Target, a nucleotidyl transferase AbiEii/AbiGii toxin family protein from Thermoleophilia: MASEPGFDPLAILRVLAHHTVPYVVVGGFAVAAHKVVRATRDLDLVTDRTWRAAQRLAAALIDLEAEPIGDEAVTWTPEVLARPINVRIATRYGEVHLLNATDGIPSYLAMDRVTVRVENVDVSVASLDAVRAMKRAAGRPKDLIDLAELEVIHGPAK

Starting nanobody (VHH): QVQLQESGGGLVQAGDSLRLSCAASGRTFNLSHAGWFRQAPGKEREFVAGITLSSGSTHYADFVKGRFTISRDNVKNTVYLQMNSLKPEDTAVYYCAASDGWVFEFPAGSFDYWGQGTQVTVSS

Backbone model:
Amino acid sequence: MASEPGFDPLAILRVLAHHTVPYVVVGGFAVAAHKVVRATRDLDLVTDRTWRAAQRLAAALIDLEAEPIGDEAVTWTPEVLARPINVRIATRYGEVHLLNATDGIPSYLAMDRVTVRVENVDVSVASLDAVRAMKRAAGRPKDLIDLAELEVIHGPAK
Amino acid sequence: QVQLQESGGGLVQAGDSLRLSCAASGRTFNLSHAGWFRQAPGKEREFVAGITLSSGSTHYADFVKGRFTISRDNVKNTVYLQMNSLKPEDTAVYYCAASDGWVFEFPAGSFDYWGQGTQVTVSS
Repeated sequence: MASEPGFDPLAILRVLAHHTVPYVVVGGFAVAAHKVVRATRDLDLVTDRTWRAAQRLAAALIDLEAEPIGDEAVTWTPEVLARPINVRIATRYGEVHLLNATDGIPSYLAMDRVTVRVENVDVSVASLDAVRAMKRAAGRPKDLIDLAELEVIHGPAK
Repeated sequence: QVQLQESGGGLVQAGDSLRLSCAASGRTFNLSHAGWFRQAPGKEREFVAGITLSSGSTHYADFVKGRFTISRDNVKNTVYLQMNSLKPEDTAVYYCAASDGWVFEFPAGSFDYWGQGTQVTVSS
């Protein structure tokens, strides 16, 4: 429904958990999960691309009423989702980005992660070191701001 | 843009109850979080209570100790703070805040929209 509440990443993550989708949250949500003071407005994910994981993600995206954002009609199938793709996705709970083909962002298997509990949901989140590395690689002004704030909160990178 | 208007403040006696309201207008359908903050003279603004608008999940500052309850009415685009067992140290200007993004732990810096504040004065 177009009149649903705004961005609700926990609702998205609950659907992913229900379908046992292997993921790691990256980007602004991950930065905020490491105590940086900011609001985040989309959910960035790296997902496992094995066939079974792609099947689980496909089922979750169908439950989320997911639609790709862009000019391509993308079908939520294991064949598509097992590929290294980047896609912006509109869901009933807000915007999700799959980032499985971005230079500077590790694959699911290579991504260091921690579990963070948010409102009774266990969320798989890129580790502090991984977030720092991804922000350095991206290097945009907003990423440098995030790096500086992480340094204030957690000290310099070792 | 979102505009927030607090109401319901006033002068009460210690032990009394008071309900604050925060009415939101403008582009309210994208709001994700709302909260109440307060500021006493000479002190820093501090968090009182927060709510996730989609789920209704609530958070409270330790000093609240179950005396205050935040709630919402999504049809009216209004958030409430029910304040029971008021103490003189609760005297402050109470501010409503909201964000259209997801907010962790309700720090003031994560909120983009603020009301003008409503005075609550609790006499002994």

The site on the target combined a hydrophobic patch (Phe7, Pro9, Leu10, Phe29, Ala32, Ala33, Val118), a basic loop from Lys35 to Arg41, and the acidic Glu119. The nanobody's CDR3 covered the patch and loop, while CDR1 and CDR2 lay near Phe7 and Glu119.

Each reported effect rests on how a predicted interface scored, so structures and outcomes alike were computed, not measured. Numbering is sequential along each chain, not an antibody scheme. All substitutions were in the binder, and each variant was built on and compared with the template, the best design up to that point.

## Variant 1: four CDR3 positions

The combination of p.Trp102Tyr, p.Phe104Ile, p.Ser110Trp and p.Asp112Tyr was predicted to impair binding severely. No reliable pose emerged. In the template, binder Trp102 had rested on the target's Phe7, Pro9, Leu10, Phe29 and Glu119, and binder Phe104 on its Phe29, Ala32, Ala33 and Val118. Binder Ser110 had hydrogen-bonded to the target's Arg38 backbone, and Asp112 had formed a salt bridge with its Arg41. With all four altered, none could be singled out.

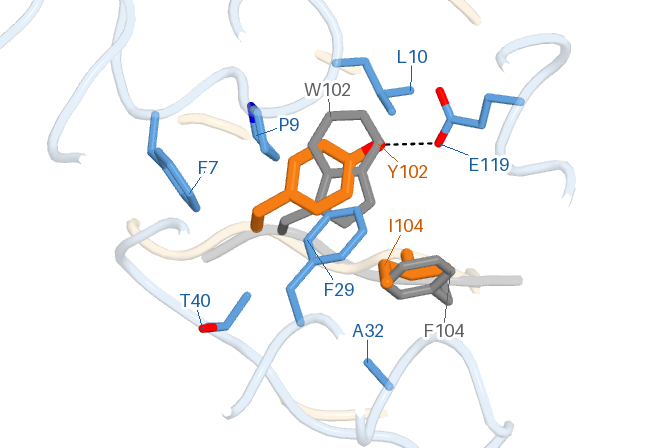
The p.Trp102Tyr and p.Phe104Ile substitutions near target Phe7, Leu10, Phe29 and Ala32, with old side chains gray, new ones orange and target residues blue. Here and below, any dashes link polar atoms that lie close in one sampled model; the text counts only contacts that most of the models share.

## Variant 2: position 110

Alone, p.Ser110Arg scored far below the template. The model could not place this binder with confidence. A long, positive side chain had replaced the small serine beside target Arg38, so crowding and charge repulsion were plausible causes.

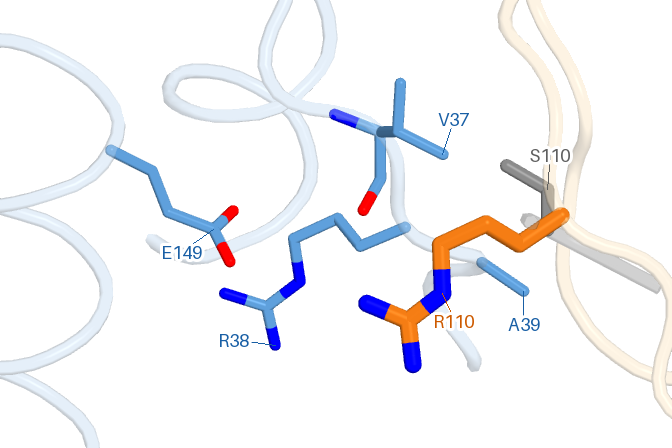
The p.Ser110Arg variant laid onto the template's pose, near target Val37, Arg38 and Ala39.

## Variant 3: position 100

The substitution p.Asp100Asn was expected to hurt. Binder Asp100 had formed a salt bridge with target Arg41, and without it the pose was uncertain. Asparagine keeps roughly the shape of aspartate but is neutral, which suggested that the charge mattered.

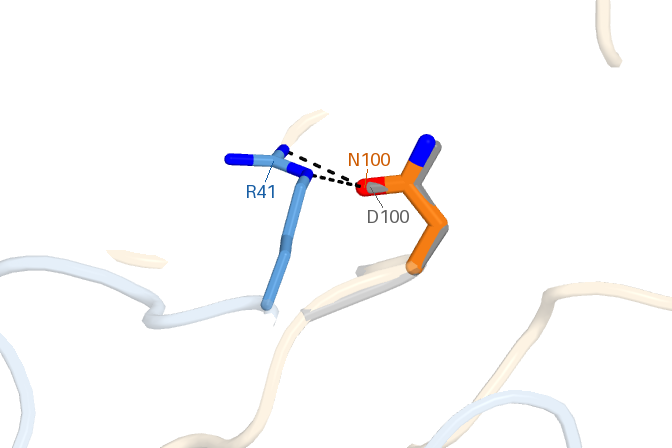
The p.Asp100Asn substitution beside target Arg41.

## Variant 4: positions 32, 101 and 102

With p.Ser32Ile, p.Gly101Leu and p.Trp102Phe, the modelled interaction became much weaker. No dependable pose was available to explain it. Binder Ser32 had hydrogen-bonded to the target's Phe7 backbone, while Gly101, next to Trp102, had only grazed target Ala39, Thr40 and Arg41.

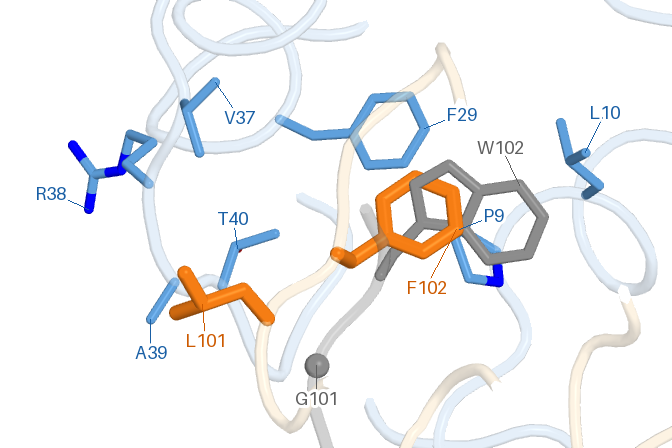
The p.Trp102Phe and p.Gly101Leu substitutions near target Pro9, Leu10, Phe29, Ala39 and Thr40.

## Variant 5: positions 32, 99 and 102

Together, p.Ser32Ile, p.Ser99Thr and p.Trp102Phe were predicted to improve binding, and this variant became the template. Binder Ile32 traded a hydrogen bond for packing against target Phe7. Binder Phe102 kept the hydrophobic patch and the backbone hydrogen bond to target Thr40, and touched Val118 instead of Glu119. Binder Thr99 stayed marginal, while Val103 gained contact with target Ala39.

Better nonpolar packing may have explained the gain. Variant 4 had shared two of these substitutions, which cast suspicion on its p.Gly101Leu, although it had also lacked Thr99.

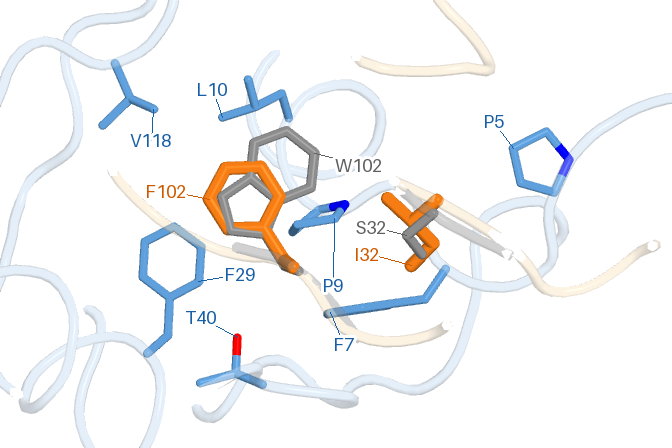
The p.Trp102Phe and p.Ser32Ile substitutions near target Phe7, Pro9, Leu10, Phe29 and Val118.

## Variant 6: positions 30, 33, 104 and 110

A variant carrying p.Asn30Ser, p.His33Gln, p.Phe104Leu and p.Ser110Val scored below the template. Binder positions 30 and 33 lost faint contacts with target Gly6 and Glu119, respectively. Binder Leu104 reached the same residues as phenylalanine had, and Val110 gave up the hydrogen bond to target Arg38 while packing on Val37 and Arg38. Binder Phe102 lost target Val118. These modest shifts pointed to no single cause.

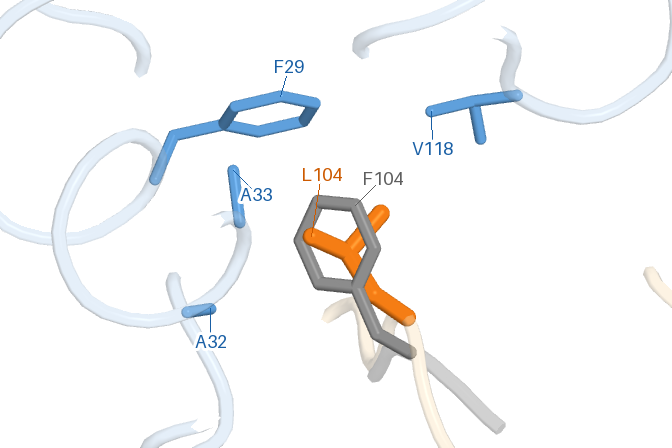
The p.Phe104Leu substitution among target Phe29, Ala32, Ala33 and Val118.

## Variant 7: positions 104, 105, 107 and 110

The set p.Phe104Leu, p.Glu105Leu, p.Pro107Glu and p.Ser110Val was predicted to be beneficial and was carried forward. Binder Leu104 and Val110 made the same contacts as in variant 6, so neither was harmful in every setting. Binder Leu105 replaced a salt bridge to target Lys35 with packing, presumably on the lysine's hydrocarbon stem. Binder Glu107 lay against target Val37 as proline had, and Ile32 gained target Gly6. The Lys35 salt bridge appeared dispensable, but no one substitution could be credited.

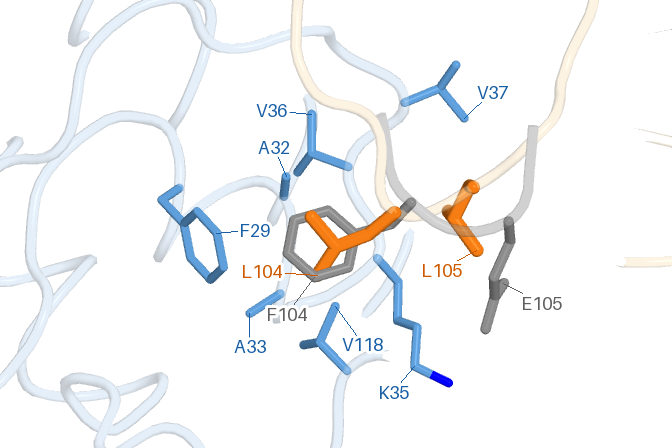
The p.Phe104Leu and p.Glu105Leu substitutions near target Phe29, Ala32, Ala33, Lys35 and Val118.

## Variant 8: positions 29, 30 and 101

Combining p.Phe29Lys, p.Asn30Thr and p.Gly101Asp was expected to hurt badly. Binder position 29 exchanged packing on target Ser3 for a backbone hydrogen bond to Glu4, and Thr30 only brushed target Pro5. Binder Asp101 packed on target Ala39 and formed a salt bridge with Arg41, but the bridge from binder Asp112 disappeared. The new acid may simply have displaced an existing partner.

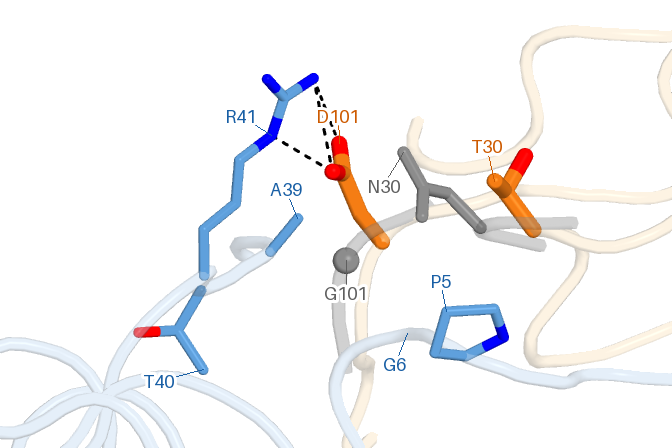
The p.Gly101Asp and p.Asn30Thr substitutions near target Pro5, Gly6, Ala39, Thr40 and Arg41.

## Variant 9: positions 29, 101 and 112

The modelled interaction weakened sharply with p.Phe29Asn, p.Gly101Trp and p.Asp112Leu. Binder Trp101 packed against target Ala39, Thr40 and Arg41, but Asn29 and Leu112 made no lasting contact. Binder Ile32 also lost target Gly6, and Phe102 lost Val118. The added bulk apparently did not compensate for losses that included a salt bridge to Arg41.

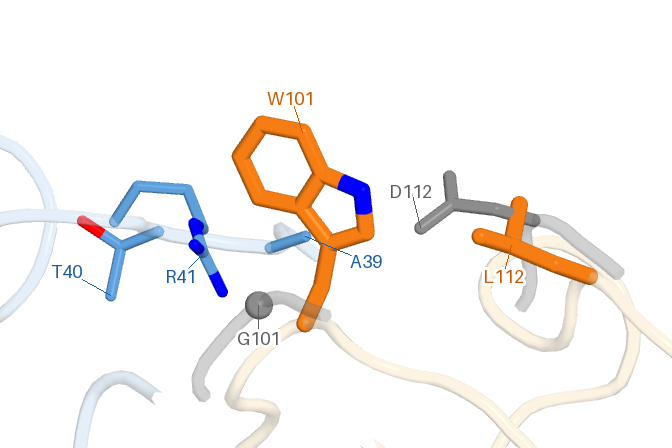
The p.Gly101Trp and p.Asp112Leu substitutions near target Ala39, Thr40 and Arg41.

## Variant 10: position 33

By itself, p.His33Ser scored above the template and was kept. Neither residue touched the target consistently, so the effect was probably indirect, with the smaller side chain letting CDR2 settle differently. Binder Ser54 moved its hydrogen bond from target Asp8 to the Phe7 backbone and packed on Gly6. Binder His59 gained a hydrogen bond to target Glu119 as Thr52 lost one, and Phe102 lost contact with target Val118.

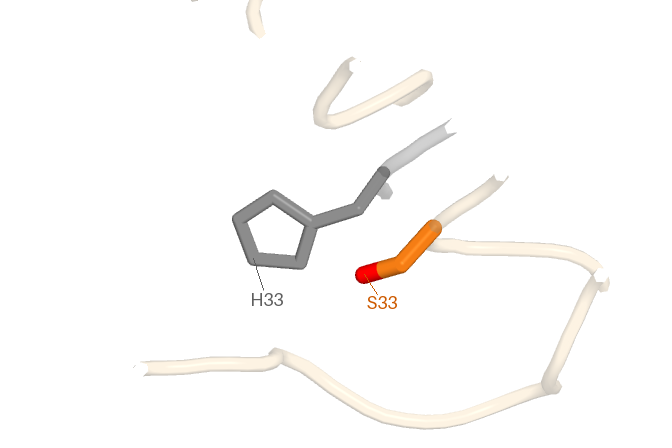
The p.His33Ser substitution, with no target residue close enough to be drawn.

## Variant 11: positions 29, 101 and 107

The substitutions p.Phe29Ile, p.Gly101His and p.Glu107Asp were predicted to be strongly deleterious. Binder position 29 stayed off the target, and Asp107 retained contact with target Val37. Binder His101 packed on target Ala39, Thr40 and Arg41, while neighbouring Asp100 lost its packing and salt bridge with Arg41, leaving a backbone hydrogen bond. As in variant 8, a side chain at 101 seemed to disturb an existing charge pair.

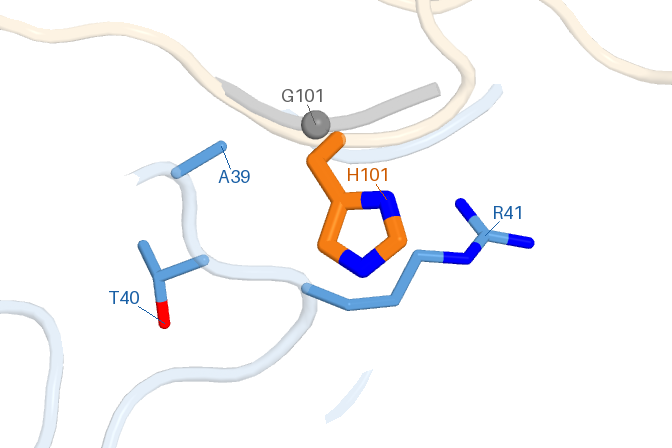
The p.Gly101His substitution beside target Ala39, Thr40 and Arg41.

## Variant 12: positions 32, 54, 57 and 102

Introducing p.Ile32Leu, p.Ser54Thr, p.Ser57Asn and p.Phe102Pro was predicted to impair binding greatly. The model found no convincing pose. Binder Ile32 and Ser54 had contacted target Gly6 and Phe7, and Ser57 had hydrogen-bonded to target Glu119. Proline at 102 lacked both the aromatic ring and a backbone NH, so it could have compromised the packing and the pairing with target Thr40, though its effect was not isolated.

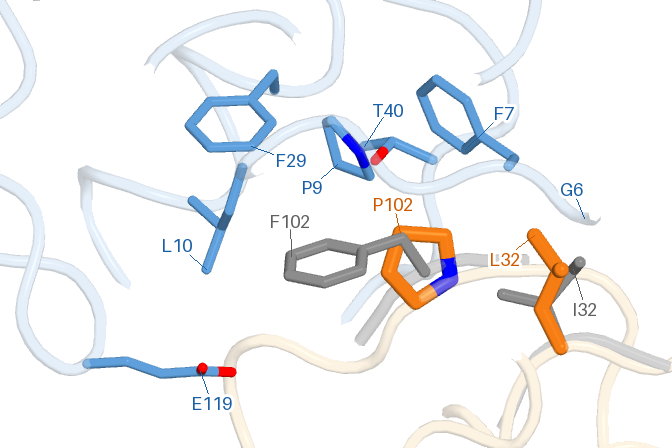
The variant with p.Phe102Pro and p.Ile32Leu laid onto the template's pose, near target Gly6, Phe7, Leu10, Phe29 and Thr40.

## Variant 13: position 52

With p.Thr52Asp, the modelled interaction got weaker. Binder Thr52 had lightly touched target Glu119, whereas aspartate made no stable contact, and binder Ser54 lost target Gly6. Repulsion between the two acids was a likely explanation.

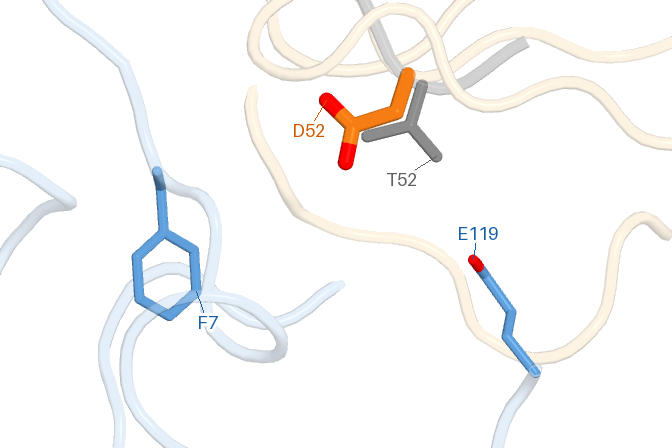
The p.Thr52Asp substitution near target Phe7 and Glu119.

## Variant 14: position 59

The single substitution p.His59Tyr scored below the template. Tyrosine kept the hydrogen bond to target Glu119 but lost the packing that histidine had supplied. The longer side chain may have fitted less closely against the glutamate.

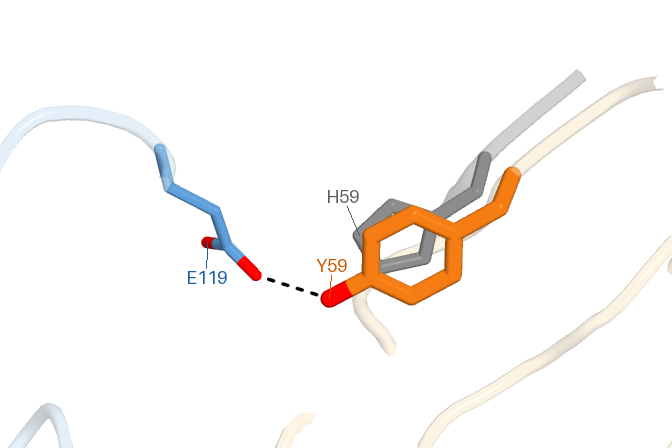
The p.His59Tyr substitution beside target Glu119.

## Variant 15: positions 32, 102 and 107

Jointly, p.Ile32Phe, p.Phe102Leu and p.Glu107Ser were expected to hurt substantially. The pose was too uncertain to read. Adding a ring at binder position 32 and removing one at 102 could have spoiled the fit around target Phe7, which both had contacted. The role of position 107, previously against target Val37, remained unresolved.

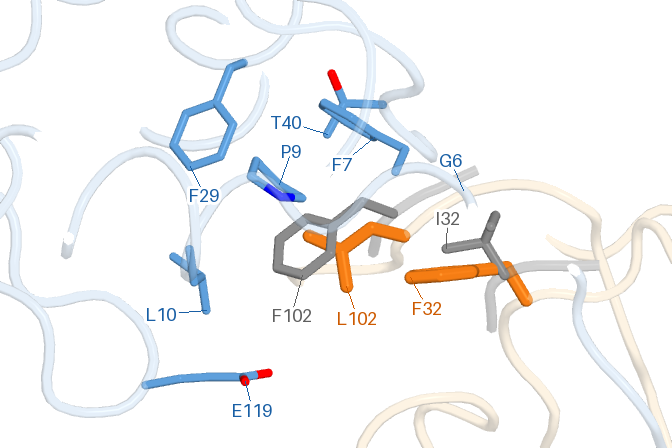
The p.Phe102Leu and p.Ile32Phe substitutions near target Gly6, Phe7, Pro9, Leu10 and Phe29.

## Variant 16: position 102

On its own, p.Phe102Met was predicted to be highly deleterious. Methionine retained target Phe7, Pro9 and Leu10 and the backbone bond to Thr40, but no longer packed on target Phe29. Binder Ser54 shifted from target Gly6 to Pro5, and Leu105 gained target Val37. A flexible chain apparently could not fill the patch as a flat ring had.

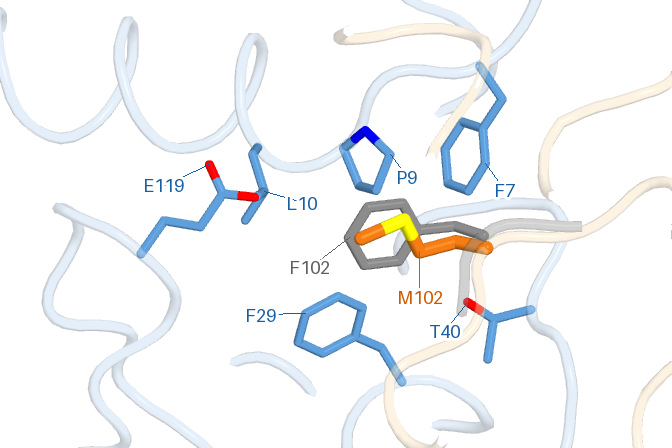
The p.Phe102Met substitution near target Phe7, Pro9, Leu10, Phe29 and Thr40.

## Final design

Variant 10 was the best overall, scoring far above the starting nanobody with a confidently predicted interface. It carried p.Ser32Ile, p.His33Ser, p.Ser99Thr, p.Trp102Phe, p.Phe104Leu, p.Glu105Leu, p.Pro107Glu and p.Ser110Val.

Final sequence: QVQLQESGGGLVQAGDSLRLSCAASGRTFNLISAGWFRQAPGKEREFVAGITLSSGSTHYADFVKGRFTISRDNVKNTVYLQMNSLKPEDTAVYYCAATDGFVLLFEAGVFDYWGQGTQVTVSS

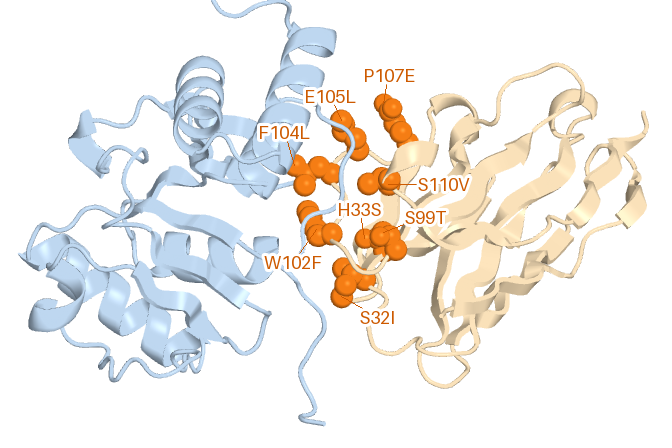
The final complex, with the target pale blue, the binder pale orange and side chains that differ from the start as orange spheres.

## What the predictions favored

On the target's hydrophobic patch, the predictions favored phenylalanine at binder position 102, reaching from Phe7 to Phe29 with its backbone paired to Thr40. Binder Ile32 and Leu104 flanked it, while Leu105 and Val110 lay along the target's basic loop, though all these arrived in combinations. Target Arg41 was best served by binder Asp100 and Asp112, with direct evidence for the former. Near target Glu119, the preferred binder residues were the polar Thr52, Ser57 and His59, with a small serine at 33.

The predictions disfavored methionine at binder position 102, arginine at 110, asparagine at 100, aspartate at 52 and tyrosine at 59. They also favored leaving binder Gly101 alone: every variant that replaced it scored far below its template, even with added contacts, although each carried other substitutions too.